# Recognition of choline binding protein J by a helical minibinder

The target is choline binding protein J from Streptococcus, and the chain shown may be one domain of it. Its binding site is made of strands rich in aromatic residues, including several tryptophans, joined by loops bearing serine, asparagine and charged side chains.

Target sequence: MQTGWKQIGNKWYYLRSSGAMATGWYQEGTTWYYLDQPNGDMKTGWQYLGNKWYYLRSSGAMVTGWYQDGLTWYYLNAGNGDMKTGWFQVNGKWYYAYSSGALAVNTTVDGYYVNYNGEWVR

Starting binder sequence: SSEERRRQLEAIIEAMQRARAILTREEKRLDDLMQRFGGSNDEATRLRDQLKQVDARLDDADENLRGLNSALSSGDYSDEAIREFRERLDSLMQ

The predicted pose of the binder on its target:
Amino acid sequence: MQTGWKQIGNKWYYLRSSGAMATGWYQEGTTWYYLDQPNGDMKTGWQYLGNKWYYLRSSGAMVTGWYQDGLTWYYLNAGNGDMKTGWFQVNGKWYYAYSSGALAVNTTVDGYYVNYNGEWVR
Amino acid sequence: SSEERRRQLEAIIEAMQRARAILTREEKRLDDLMQRFGGSNDEATRLRDQLKQVDARLDDADENLRGLNSALSSGDYSDEAIREFRERLDSLMQ
């Protein structure tokens, strides 16, 4: 019985040691993956799961922290990886993300100016 | 001098952006190659391992760019900080 990561066609699956196909969230080491429910294929890209957005790189690895998509920055929560919206703090600095997750830069939000890196400047 | 440190920081930012672009192209190349392989084989597994490494480097590049841009906008950086960013750039490209 084959176990571990397996490519079938152009999709990836994870087979547990029992032989059962994993579905849903799966953690390997410190890295999270999402396998489709119920089909088991590994998901990549932006995924809306449980009323929250996540970003999975092409390897399937869930991003935590900062992510740049084109010219737009996003922040995925360090713990759970869910996309931040609204005001949030990273390393003592305040940022604002629109409801889309896009980081506000060089603009005023609620009377507070955020610079070109999105940092609130007092 | 403060002006020289600023110029050095800007050069590191530009190089880091180029490194990120290279990694992004490599990510796409590996992903395209993996999608052409069907079933389990040693090549598909090797490509997946390489893709995971590239994705980890992209994560590092994004975090480093945040730090570099923050340092540039604040104007609060030292010769030691510039050396550390350069080392991170070198590590990213190996």
């Amino acid at each position: 019985m084959q176990t571990g990561w397996k490519q079938i066609g152009n999709k990836w699956y994870y087979l547990r040691s029992s032989g059962a196909m994993a579905t849903g969230w799966y953690q390997e080491g410190t890295t999270w993956y999402y396998l489709d429910q119920p089909n088991g294929d590994m998901k990549t890209g932006w995924q809306y799961l449980g009323n929250k957005w996540y970003y999975l790189r092409s390897s399937g690895a869930m991003v935590t922290g900062w992510y740049q998509d084109g010219l737009t920055w996003y922040y995925l929560n360090a713990g759970n990886g869910d996309m931040k919206t609204g005001w949030f703090q990273v390393n003592g600095k305040w940022y604002y993300a629109y409801s889309s997750g896009a980081l506000a830069v060089n603009t005023t939000v609620d009377g507070y100016y955020v610079n070109y890196n999105g940092e609130w400047v007092r | 001098s403060s002006e020289e440190r600023r110029r050095q920081l800007e050069a590191i930012i530009e190089a880091m952006q180029r490194a990120r672009a290279i990694l992004t192209r490599e990510e796409k190349r590996l992903d395209d190659l993996m999608q052409r392989f069907g079933g389990s084989n040693d090549e598909a597994t090797r490509l997946r391992d390489q893709l995971k490494q590239v994705d980890a480097r992209l994560d590092d590049a994004d975090e480093n760019l945040r730090g570099l841009n923050s340092a540039l906008s604040s104007g609060d950086y030292s010769d030691e900080a510039i050396r550390e960013f350069r080392e991170r750039l070198d590590s990213l490209m190996q």

The 94-residue binder meets the site through its first two helices. Helix 2 runs from the target's Trp5 and Trp12, past its Arg57–Ser59 loop, to its Trp66 and Trp73, with helix 1 alongside.

All structures here are models, and the effects on binding are computed estimates that no experiment has tested. Each candidate carries mutations in the binder and is compared with the template, the best design up to that point.

## Lysine in place of Glu27 and Ser40

Lysine in place of both Glu27 and Ser40 is strongly disfavored by the calculation. In the template, Glu27 of helix 1 hydrogen-bonds to the side chain and backbone of the target's Ser58, while the binder's Ser40 lies in a loop without lasting contact. The candidate cannot be placed reliably on the target. Losing a hydrogen-bond acceptor and bringing positive charge near the target's Arg57 could explain this, but the two mutations are not separated.

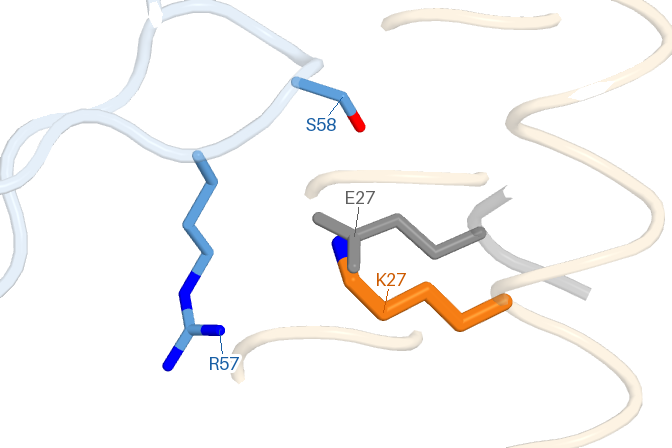
Lysine in place of Glu27 near the target's Arg57 and Ser58, with the old side chain gray, the new one orange and target residues blue. Here and below, any dashes link polar atoms that lie close in one sampled model; the text counts only contacts that most of the models share.

## Alanine in place of Leu58

The calculation disfavors alanine in place of Leu58. This helix 2 leucine only grazes the target's Arg57, yet without it the modeled binding arrangement becomes uncertain. So slight a contact hardly explains the result; the leucine may support the binder's own fold.

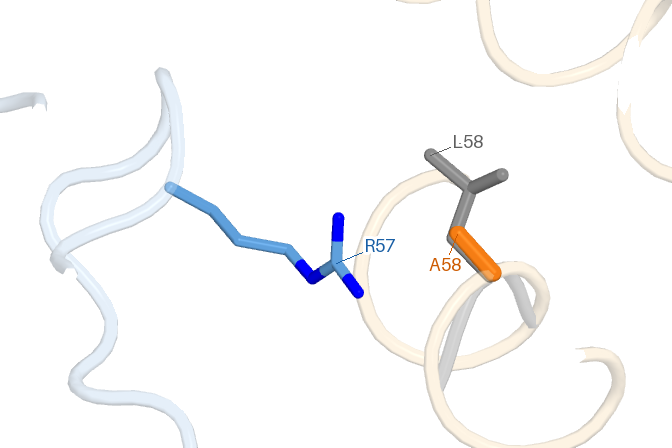
Alanine in place of Leu58, beside the target's Arg57.

## Asparagine in place of Gln35, histidine in place of Gly38

Asparagine in place of Gln35, together with histidine in place of Gly38, leaves predicted binding essentially unchanged. On helix 1, Gln35 brushes the target's Gln7 and Asn10, and the shorter asparagine reaches only Asn10. In the following loop, histidine gives up the glycine's faint contact with the target's Gly9. These contacts seem marginal, and the template stays.

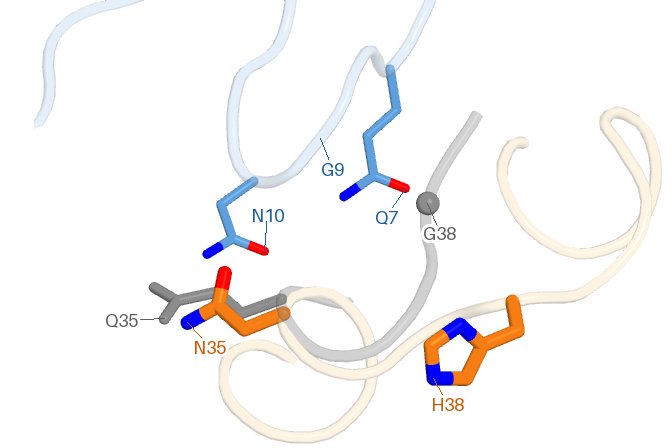
Asparagine in place of Gln35 and histidine in place of Gly38, near the target's Gln7, Gly9 and Asn10.

## Serine in place of Phe37

Serine in place of Phe37 is favored by the calculation and enters the template. At the end of helix 1, the phenylalanine skims the target's Gln7 and Gly9, and serine keeps only a light touch on Gln7. No new contact accounts for the gain, though a small hydroxyl group may suit this polar edge better than a poorly buried ring.

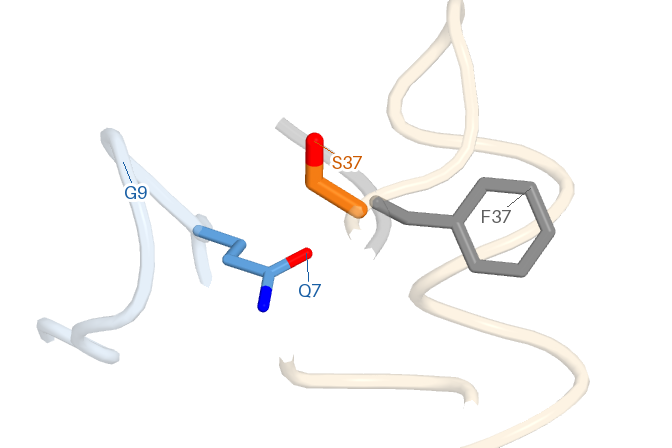
Serine in place of Phe37, near the target's Gln7 and Gly9.

## Serine in place of Asp59, valine in place of Arg66

The calculation favors serine in place of Asp59 combined with valine in place of Arg66, and both are carried forward. At binder position 59, a salt bridge to the target's Arg57 becomes a hydrogen bond. Farther along helix 2, valine loses the arginine's hydrogen bonds to the target's Asn117 but still rests against Trp66 and Trp73. A compact hydrophobic group may fit these rings at less cost in flexibility, although neither mutation can be credited alone.

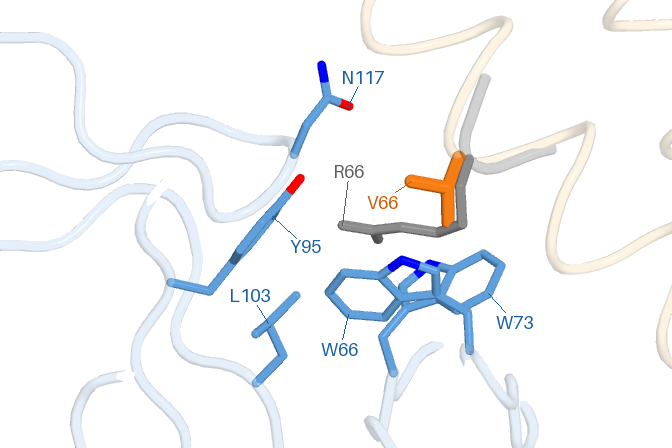
Valine in place of Arg66, with the target's Trp66, Trp73, Tyr95, Leu103 and Asn117.

## Leucine in place of Met34

Leucine in place of Met34 is disfavored. The helix 1 methionine lies against the target's Trp12 and makes a backbone hydrogen bond to its Gln7. Leucine loses both interactions and merely brushes Gln7. The longer, unbranched methionine probably reaches the ring in a way that leucine cannot.

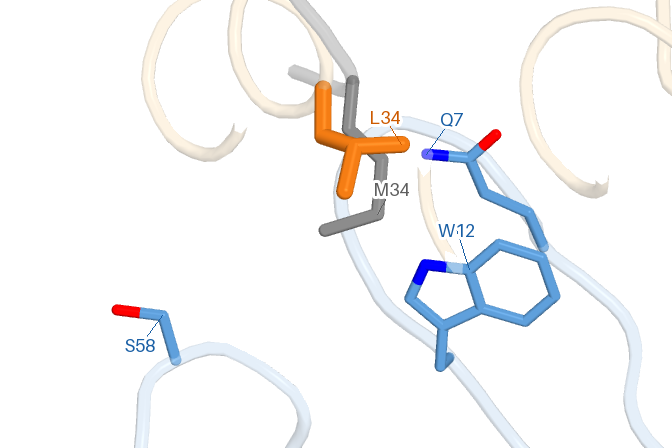
Leucine in place of Met34, with the target's Gln7, Trp12 and Ser58.

## Leucine in place of Thr45

With leucine in place of Thr45, the calculation shows no real preference. The helix 2 threonine scarcely meets the target's Trp12, whereas leucine settles against both Trp5 and Trp12. The added hydrophobic contact brings no evident benefit, and the template keeps threonine.

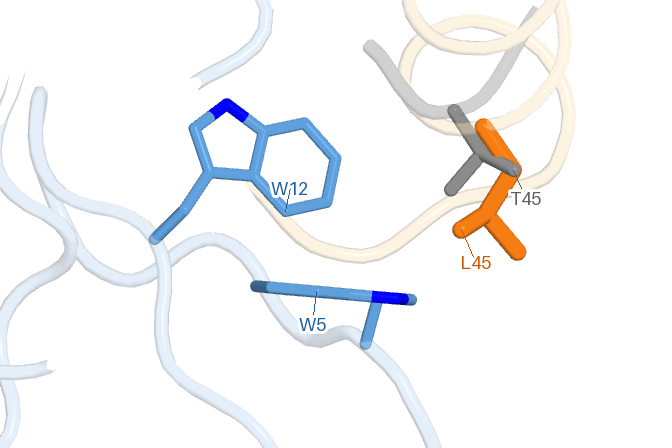
Leucine in place of Thr45, beside the target's Trp5 and Trp12.

## Aspartate in place of Glu63, arginine in place of Leu65

Aspartate in place of Glu63 with arginine in place of Leu65 is heavily disfavored. Aspartate keeps the hydrogen bond to the backbone of the target's Trp66 but no longer lies against that residue. Arginine retains contact with the target's Trp73 and adds a hydrogen bond to its Gln68, while the binder's Ser73 loses its bond to the target's Asn117. Reduced nonpolar cover of the tryptophans may be responsible, but the penalty cannot be assigned to either mutation.

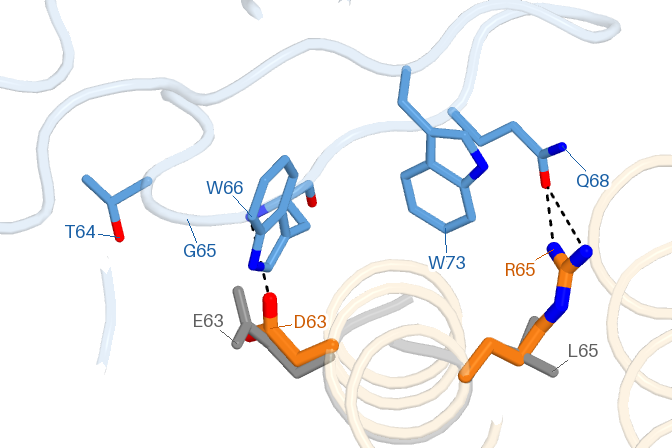
Aspartate in place of Glu63 and arginine in place of Leu65, with the target's Thr64, Gly65, Trp66, Gln68 and Trp73.

## Serine in place of Asp31

Serine in place of Asp31 is disfavored by the calculation. The helix 1 aspartate sits against the target's Ser58, which the smaller serine hardly reaches. The binder's Arg48 also loses its hydrogen bond to the backbone of the target's Ser59, suggesting that Asp31 helps organize its neighbors around this loop.

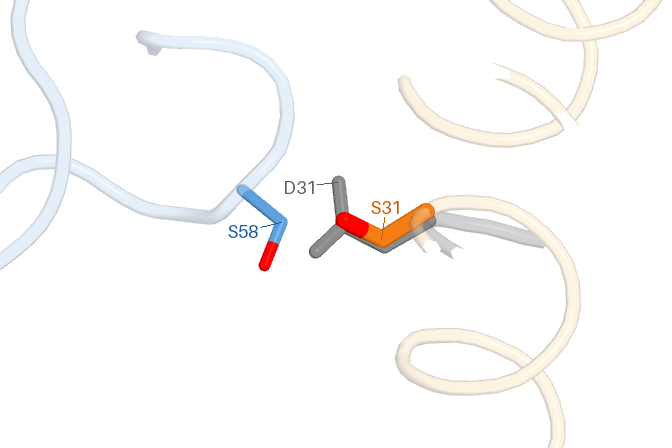
Serine in place of Asp31, beside the target's Ser58.

## Valine, isoleucine, methionine and proline in place of Thr45, Arg48, Leu51 and Glu63

This candidate has valine in place of Thr45, isoleucine in place of Arg48, methionine in place of Leu51 and proline in place of Glu63, and it is strongly disfavored. Valine gains contact with the target's Trp12, and methionine preserves contact with its Ser58 and Ser59. Isoleucine keeps Trp12 but loses the arginine's contact with Trp5 and its bond to the target's Ser59 backbone. Proline gives up the bond to Trp66 and most of that contact.

The binder's Glu27, Asp31 and Leu65 also lose interactions. Such widespread damage would fit a proline distorting helix 2, though the loss of Arg48 may matter too.

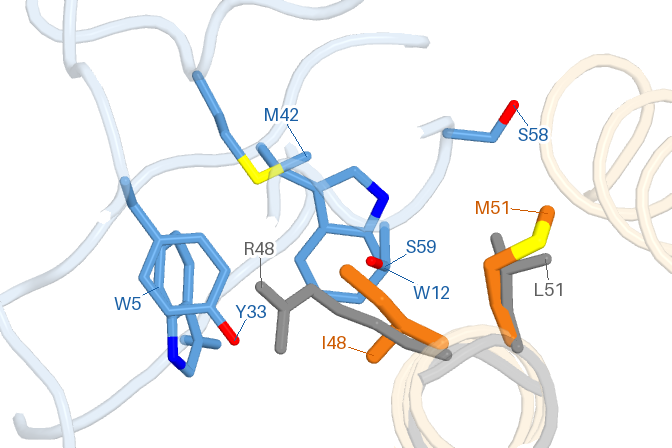
Isoleucine in place of Arg48 and methionine in place of Leu51, with the target's Trp5, Trp12, Tyr33, Met42, Ser58 and Ser59.

## Arginine in place of Asn69

Arginine in place of Asn69 is neutral in the calculation. The helix 2 backbone here bonds to the target's Asn117 with either residue, and arginine adds a side-chain hydrogen bond. That bond may be worth little in competition with water. The mutation is not kept.

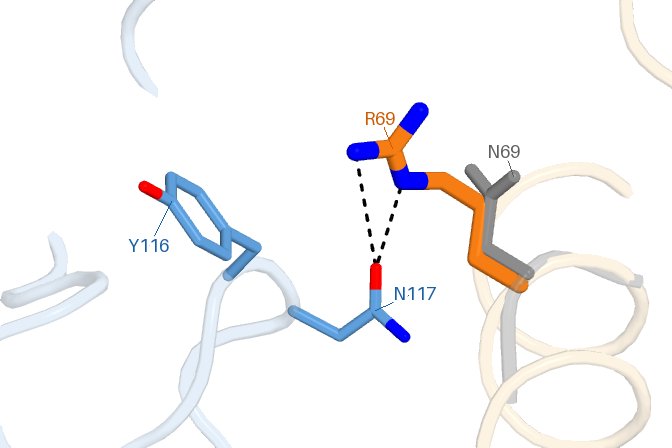
Arginine in place of Asn69, near the target's Tyr116 and Asn117.

## Asparagine in place of Leu65

The calculation disfavors asparagine in place of Leu65. Both side chains lie against the target's Trp73, so the difference probably reflects the nature of the contact. Leucine offers the ring a hydrocarbon surface, whereas asparagine is polar and less suited to a helix. The earlier candidate with arginine here is consistent with a preference for a nonpolar residue.

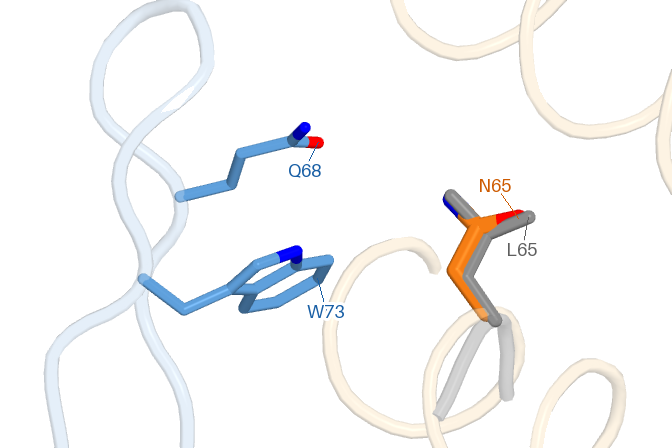
Asparagine in place of Leu65, near the target's Gln68 and Trp73.

## Leucine, leucine, glutamine and aspartate in place of Ser2, Thr45, Glu63 and Ser74

Leucine in place of both Ser2 and Thr45, glutamine in place of Glu63 and aspartate in place of Ser74 are together favored, and all four enter the template. Binder position 2 stays clear of the target, while Leu45 again meets the target's Trp5 and Trp12. Glutamine preserves the glutamate's interactions with the target's Trp66 and extends onto Gly65. Asp74, at a previously unengaged position, forms a salt bridge with the target's Lys93, although it also approaches the like-charged Glu119. The binder's Ser73 loses its bond to the target's Asn117.

Since Leu45 alone is neutral, the gain plausibly involves Gln63 or Asp74, but neither is tested separately.

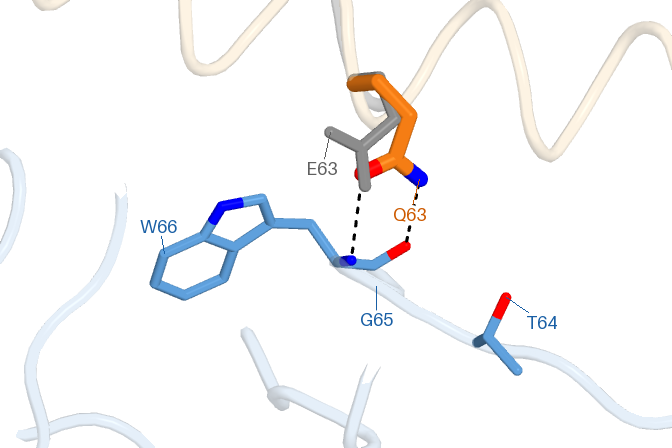
Glutamine in place of Glu63, with the target's Thr64, Gly65 and Trp66.

## Valine in place of Lys52

Valine in place of Lys52 makes no appreciable difference to predicted binding. The salt bridge from helix 2 to the target's Glu28 gives way to glancing contacts with its Tyr33 and Ser59, and the binder's Arg48 gains a hydrogen bond to Tyr33. Either these changes offset one another or the bridge contributes little. Lysine remains in the template.

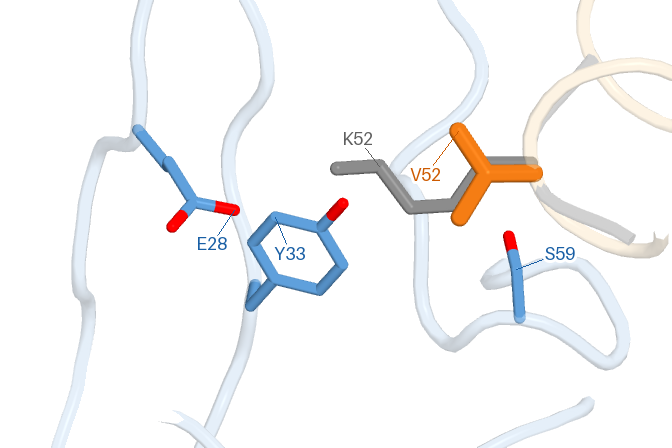
Valine in place of Lys52, with the target's Glu28, Tyr33 and Ser59.

## Arginine in place of Glu87

The calculation is indifferent to arginine in place of Glu87. Neither residue makes lasting contact with the target from this position on helix 3, which probably explains why the charge reversal is tolerated. The template is unchanged.

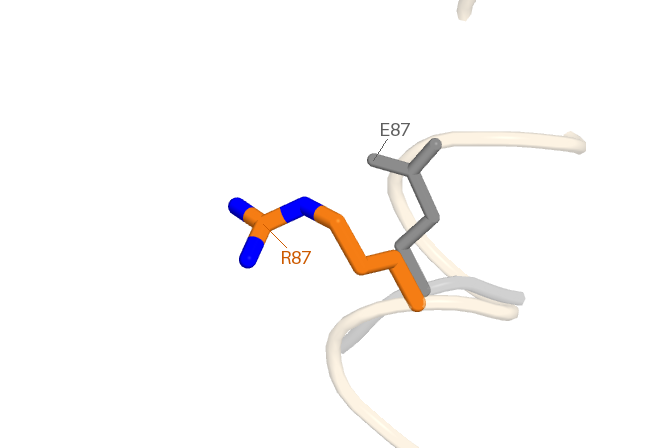
Arginine in place of Glu87, with no target residue close enough to be drawn.

## Histidine in place of Gln35

Histidine in place of Gln35 is neither favored nor disfavored. Its ring rests on the target's Asn10, replacing the glutamine's faint contacts with Gln7 and Asn10. As the earlier asparagine also suggests, this position seems permissive, and the mutation is not adopted.

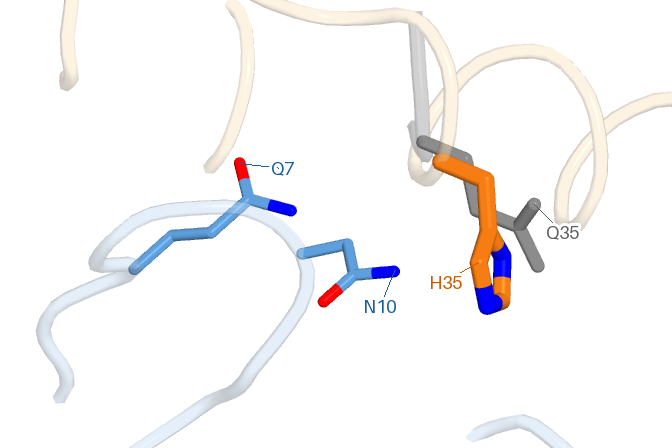
Histidine in place of Gln35, near the target's Gln7 and Asn10.

## The resulting design

The best design is the last template, carrying Leu2, Ser37, Leu45, Ser59, Gln63, Val66 and Asp74. The calculation strongly favors it over the starting binder and models its interface with confidence. In this model, the binder's Ser37 hydrogen-bonds to the target's Gln7.

Final binder sequence: SLEERRRQLEAIIEAMQRARAILTREEKRLDDLMQRSGGSNDEALRLRDQLKQVDARLSDADQNLVGLNSALSDGDYSDEAIREFRERLDSLMQ

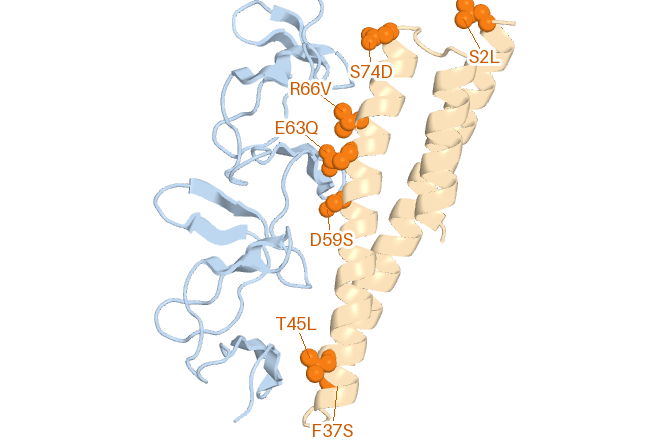
The whole final complex, with the target pale blue, the binder pale orange and side chains that differ from the start as orange spheres.

## What the target asks of a binder

The predictions favor covering both tryptophan patches while satisfying the polar loop between them. At the target's Trp5 and Trp12, the binder offers the long side chains of Met34 and Arg48, with a small polar residue favored at nearby position 37. At the target's Trp66 and Trp73, the preferred design has nonpolar Leu65 and Val66, with glutamine at binder position 63 long enough to combine surface contact with a backbone hydrogen bond.

The target's Arg57–Ser59 loop is met by binder carboxylates at positions 27, 31, 55 and 62, supported by Leu51, Ser59 and Arg48, although positions 55 and 62 are never varied. The binder's Asp74 adds a charge partner for the target's Lys93.

The predictions argue against leucine at binder position 34, a polar residue at 65, and shortening Asp31 or Leu58. Lysine at 27 and aspartate or proline at 63 are also suspect, though each appears only with other mutations. Extra contacts at binder positions 35, 45 and 69 bring no predicted gain on their own.